An asparagine in a surface loop marked this site on the glucose-subfamily IIA component of the PTS system from Bacillota. The site also took in a hydrophobic patch on the target's strands and several aspartates in its loops, and the binder was a nanobody. All structures and outcomes here were predicted by a model, and none was checked by experiment.

Target sequence: MIKIFKSLKNNQKNTNNVYAVVNGVSFNLEYVDDNVFSKKVMGEGVAIVPTSSEVCAPCAGVLTTLFPTGHAFGITRDDGVEILVHIGLDTVNLKGKGFTILKKKNQKVGAGEKIIKLDLNYLRNENIDYTIMIVFLDTKGKTLKLEKYGKVTAGKSIITVM

Starting nanobody: QVQLQESGGGLVQPGGSLRLSCAASGGLAGVSKMSWVRQAPGEGREWVSSIYYVVDETFYADSVKGRFTIARDNVKNTLYLLMDSLKSDDTAVYYCAKRAPDPFGIPYHHWGQGTQVTVSS

Folding the sequences together gives this model.
């Protein structure tokens, strides 16, 4: 009984937080200039215009998806929640240019661990929209609460409570 | 369907100032990002500055930081580039640009006709 109550209490408290993946300014996903994201075809989420170049894990989990181009990755939490981090718009077309992969597929990572490094000068010179989308692909029936938009710090600012 | 028209270029001495304007027919509603790019004779296009409208974040090429300011006027549907401390290296045709949605993924689709900036003593 006490173990079960403590486990439920800790589960609600310790697994709810999802963090900003980059320093920047967050905003409602509906304003992203791409209907796949703005219409929430793949799920609810948050967008960030980055001001820093290192994209980190939004939560602890396993890197179950890691595109060889480095433009997107997916993390699966221990509770089965699946989170996609998509870096920029049309960035698959860069074929890996401007992205440096720092982790391996199926690697276990903690929140705030660096996953992808961006060459922001290259992306700017190619006039890429490098807005980052954090999308909840599978919430496992958990209630998702989006935090207040605005200035965020990678690995520190909470963007979502589940 | 959006047409962009740049204006405000001209001949100026080094150290001088200019304000470029980019008028958008059909307005700037729904546009998330606008940019200024430039092209000197015989060179490729060079990114100068961008603004992300939803969050009002601005970014500048290293060559223009501290000298140029990108700004917008939502009432007039106009994007500006305020250029101070102009150098001969700033001589170019200046274009404003927006990203157009494209299922085939070409990054730049819409440009204005450009406005010439010439910095010479």

Residues are numbered sequentially along each chain, not by an antibody scheme. At the start, the nanobody's CDR1 met that asparagine, target Asn127, while CDR2 covered the hydrophobic patch and CDR3 reached the acidic loops. Each mutant was made from the best nanobody so far, the incumbent, and compared with it.

Gly30→Ala/Val54→Pro changed a CDR1 glycine with no steady target contact and a CDR2 valine that lay against target Phe27 and Tyr31. The mutant scored above the start and became the incumbent. Pro54 kept both aromatic partners, Ala30 grazed target Asp33, and binder Arg99 gained a salt bridge to target Asp34. Both swaps restrict the backbone and may have steadied the loops, but neither was tested alone.

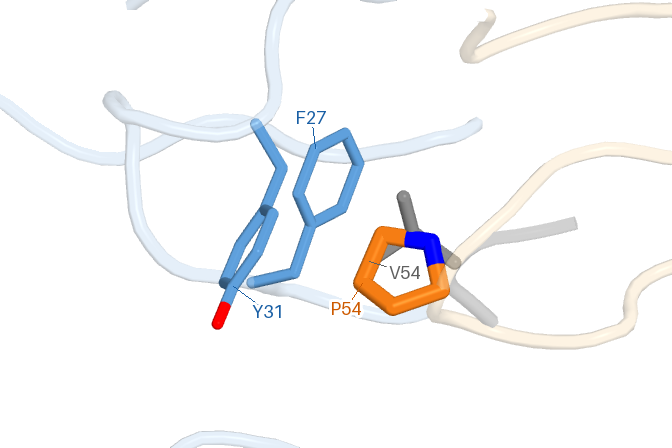
Val54→Pro beside target Phe27 and Tyr31, with the old side chain in gray, the new one in orange and target residues in blue. Only one of the repeated predictions is pictured each time, with dashes for its possible hydrogen bonds; a bond that most other predictions lack is treated as absent in the text.

Phe59→Trp enlarged a CDR2 ring that rested on target Val49 and Arg124. The predicted loss was large. The model could no longer place the nanobody with confidence, perhaps because the indole was too bulky for this space.

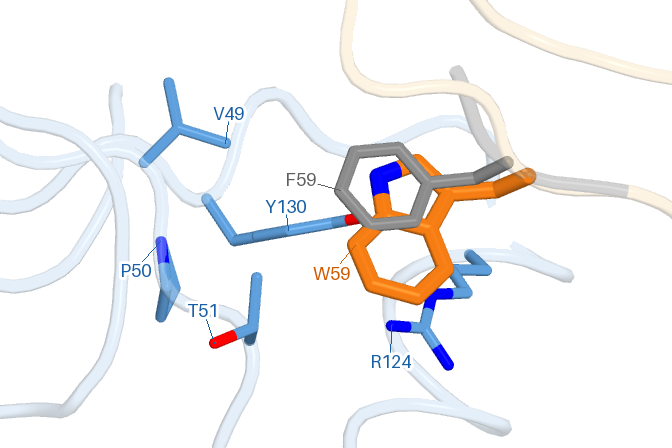
Phe59→Trp with target Val49, Pro50, Thr51, Arg124 and Tyr130.

Lys33→Tyr replaced a CDR1 lysine that hydrogen-bonded to the side chain and backbone of target Asn127 and lay along Asn127, Ile128 and Asp129. By the model, this mutant was far less likely to bind. No reliable pose emerged. A rigid ring probably could not stand in for a flexible, positively charged donor beside an aspartate.

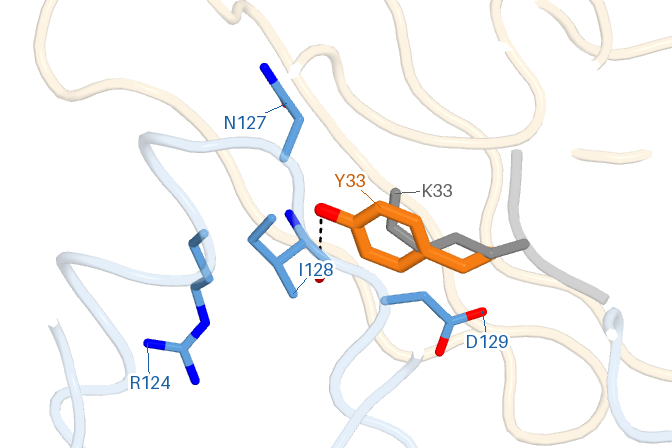
Lys33→Tyr with target Arg124, Asn127, Ile128 and Asp129.

Glu57→Leu exchanged a CDR2 glutamate that touched target Val25. The swap was predicted to strengthen binding and was carried forward. Leucine reached target Val49 and Thr51 as well as Val25, and binder Phe59 picked up target Tyr130. A nonpolar side chain likely suited these valines better than a carboxylate, which is costly to strip of water.

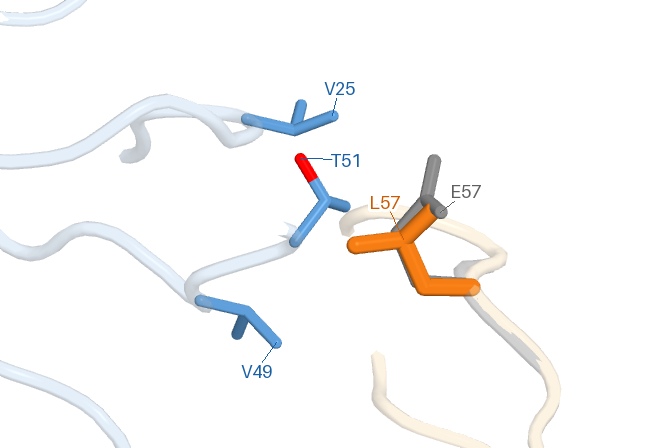
Glu57→Leu with target Val25, Val49 and Thr51.

Val55→Gly removed a CDR2 side chain nestled among target Val25, Phe27 and Val49. The mutant scored below the incumbent. Glycine made no lasting contact, and binder Tyr52 lost its hydrogen bond to the backbone of target Ile128 and its contact with Asp129. Leaving the hydrophobic patch partly uncovered was the likely cost.

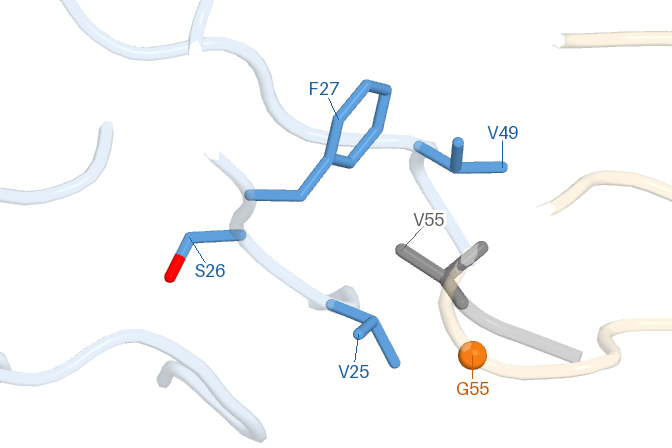
Val55→Gly with target Val25, Ser26, Phe27 and Val49.

In CDR1, Ser32→Lys replaced a serine hydrogen-bonded to target Asp129. It was predicted to be very harmful. The lysine lay against target Tyr31 and Asp33 instead, and binder Arg99 gained a salt bridge to that Asp33. Even among acidic neighbors, added positive charge apparently could not make up for a small, well-placed hydroxyl.

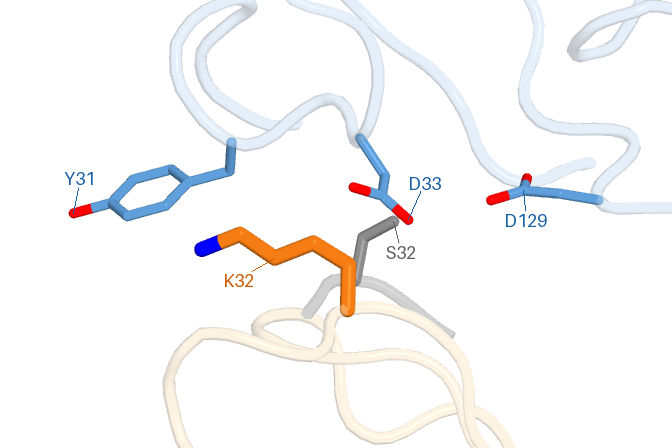
Ser32→Lys with target Tyr31, Asp33 and Asp129.

Val55→Leu lengthened the side chain that sat on target Val25, Phe27 and Val49. This mutant scored far below the incumbent. Leucine kept only Phe27, and contacts shifted across the interface: binder Ser32, Lys33 and Phe59 gained some, while Trp47 lost target Asn127 and Tyr52 lost target Ile128 and Asp129. The longer side chain may have nudged the nanobody out of register. Together with the glycine result, this suggested that valine's size and shape mattered.

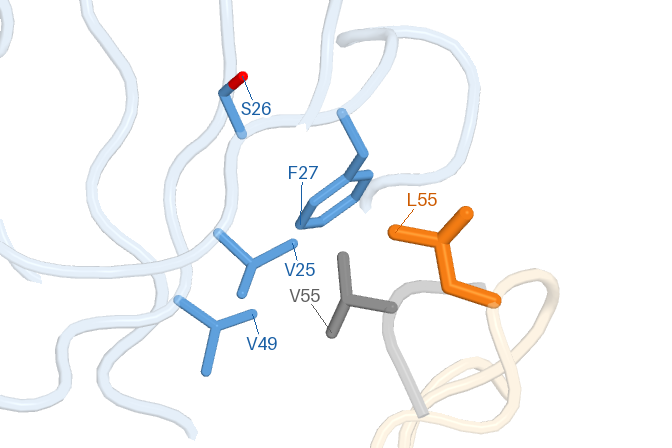
Val55→Leu with target Val25, Ser26, Phe27 and Val49.

Ser32→Asn put an amide in place of the hydroxyl that bonded to target Asp129. The result was a predicted loss. Asparagine only brushed target Phe27, Tyr31, Asp33, Asp129 and Thr131, and binder Tyr52 lost its contacts with target Ile128 and Asp129. Like lysine, asparagine seemed too large to reproduce serine's hydrogen bond.

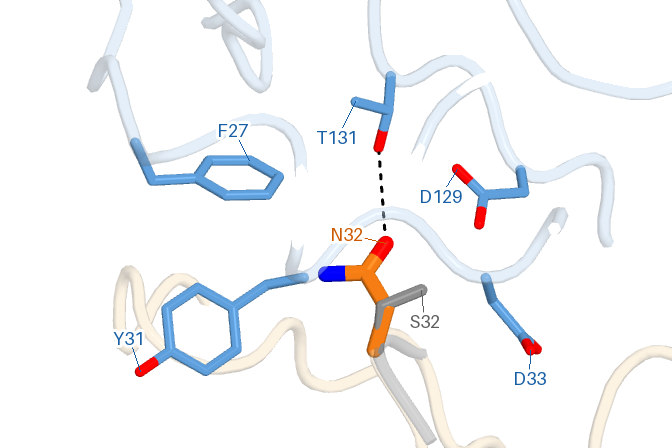
Ser32→Asn with target Phe27, Tyr31, Asp33, Asp129 and Thr131.

Pro101→Lys changed a CDR3 proline that had no steady partner on the target. The model found this mutant more likely to bind, and it became the incumbent. Lys101 formed a salt bridge with target Asp34. The charge probably helped because it reached an acidic loop without sacrificing an existing contact.

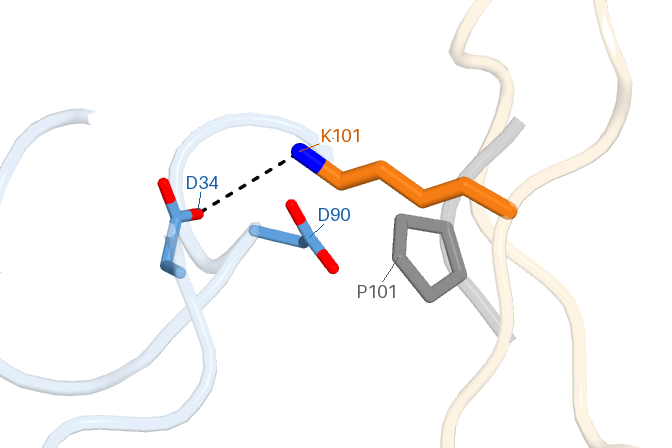
Pro101→Lys with target Asp34 and Asp90.

Ser35→His/Tyr52→Ile altered a CDR1 serine that hydrogen-bonded to target Asn127 and a CDR2 tyrosine that leaned on target Val49 and bonded to the backbone of Tyr130. The pair was predicted to weaken binding greatly. The model found no convincing placement for the nanobody. Histidine may have crowded Asn127, and isoleucine lacks tyrosine's reach and hydroxyl, but their effects could not be separated.

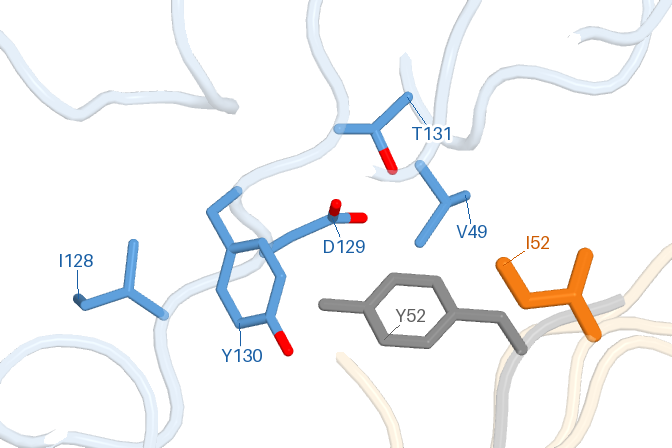
Tyr52→Ile with target Val49, Ile128, Asp129, Tyr130 and Thr131.

Tyr52→Leu/Arg99→Leu changed the same tyrosine along with a CDR3 arginine. That arginine formed salt bridges with target Asp34 and Asp90, hydrogen-bonded to the backbone of Asp33 and touched Leu89. A large predicted loss followed. The pose was too uncertain for contacts to be read. Both swaps removed polar groups, and either or both could have been responsible.

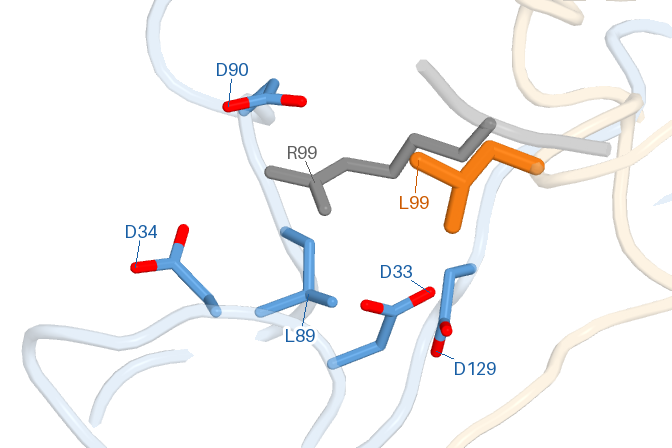
Arg99→Leu, laid onto the earlier design's pose, with target Asp33, Asp34, Leu89, Asp90 and Asp129.

Arg99→Phe changed only that arginine, setting a ring among its aspartate partners. The mutant was far less likely to bind, by the model. Phenylalanine rested on target Leu89 and Asp90, but the salt bridges were gone. Binder Tyr52 also lost its bond to target Tyr130 and Trp47 its contact with target Asn127, although binder Lys33 gained a bond to the backbone of target Ile128. Nonpolar bulk appeared to be a poor substitute for charge here.

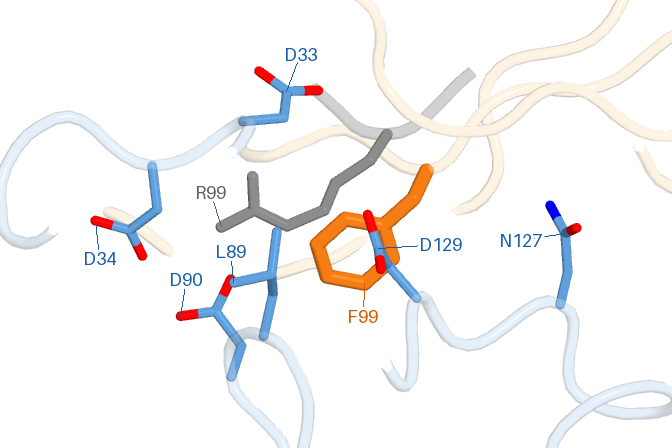
Arg99→Phe with target Asp33, Asp34, Leu89, Asp90, Asn127 and Asp129.

Phe59→Leu put an aliphatic side chain where the ring had met target Val49 and Arg124. It scored far below the incumbent. Leucine only skimmed target Val49, Thr51 and Tyr130. Binder Lys33 traded its hydrogen bonds with target Asn127 for the backbone of Ile128, and binder Arg45 engaged target Asn125 and Glu126, suggesting a shifted pose. With tryptophan also disfavored, this spot seemed to fit a phenyl ring closely.

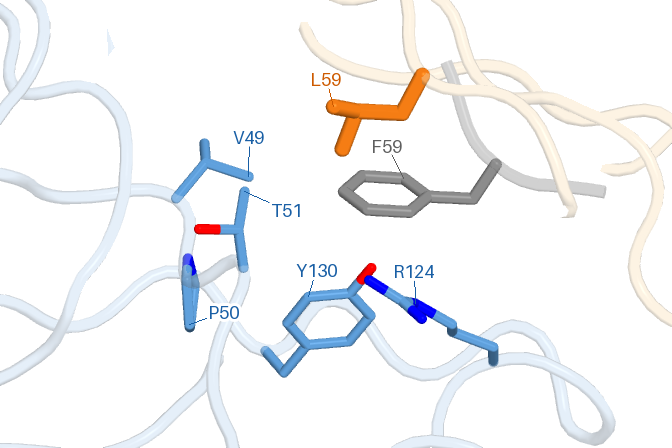
Phe59→Leu with target Val49, Pro50, Thr51, Arg124 and Tyr130.

Arg99→Gln made the partner of target Asp33, Asp34, Leu89 and Asp90 neutral but still polar. The swap was predicted to be harmful, though less so than phenylalanine. Glutamine hydrogen-bonded to the backbones of target Leu89 and Asp129, and binder His109 to that of target Glu126. These bonds may have partly offset the missing salt bridges.

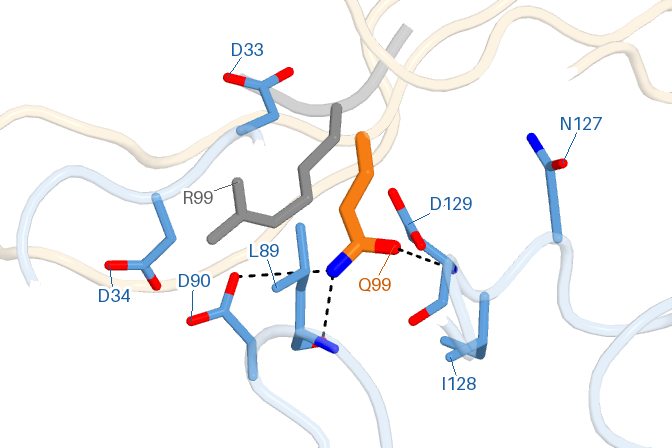
Arg99→Gln with target Asp33, Asp34, Leu89, Asp90, Asn127, Ile128 and Asp129.

Ser35→Thr/Leu57→Ile introduced β-branching at the serine bonded to target Asn127 and at the leucine covering target Val25, Val49 and Thr51. The mutant scored below the incumbent. Thr35 kept the hydrogen bond and pressed against Asn127, Ile57 no longer reached Thr51, and the binder's framework Trp47 lost target Asn125 and Asn127. Crowding at 35 or shorter reach at 57 could explain the result, but neither swap was isolated.

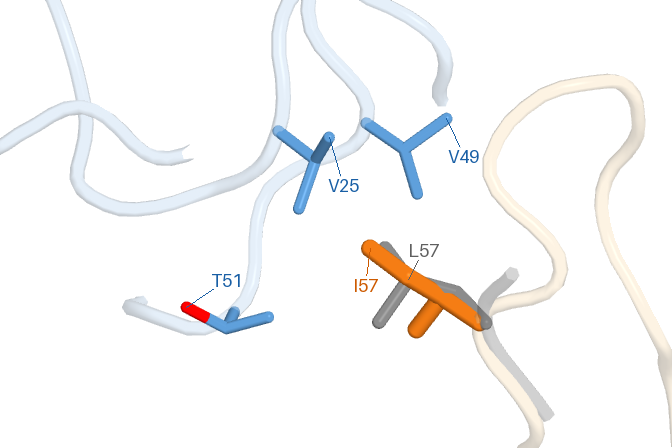
Leu57→Ile with target Val25, Val49 and Thr51.

The best design overall carried Gly30→Ala/Val54→Pro/Glu57→Leu/Pro101→Lys. It scored far above the start, and its interface was predicted with confidence.

Final nanobody: QVQLQESGGGLVQPGGSLRLSCAASGGLAAVSKMSWVRQAPGEGREWVSSIYYPVDLTFYADSVKGRFTIARDNVKNTLYLLMDSLKSDDTAVYYCAKRAKDPFGIPYHHWGQGTQVTVSS

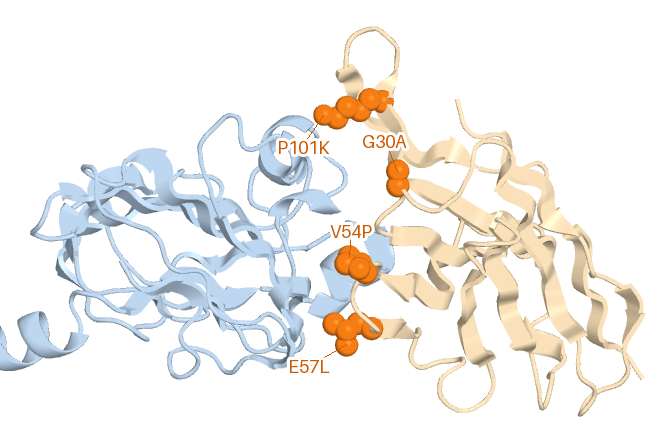
The whole final complex, with the target in pale blue, the binder in pale orange and the side chains that differ from the start as orange spheres.

At the target's loop from Asn127 to Tyr130, the predictions favored closely fitted hydrogen-bonding groups on the binder: Ser32 and Lys33, along with Ser35 and Tyr52, which were changed only in double mutants. Framework Trp47 lay alongside, against target Arg124, Asn125 and Asn127. Over target Val25, Phe27 and Val49, they favored nonpolar side chains of particular sizes, namely Val55, Leu57 and Phe59, with Pro54 supported only in combination with Ala30. Facing target Asp34 and Asp90, they favored positive charge, from Arg99 and Lys101. The changes to avoid, by the model, were a larger residue at binder position 32, a ring at 33, resizing 55 or 59, an acid at 57 and loss of the charge at 99.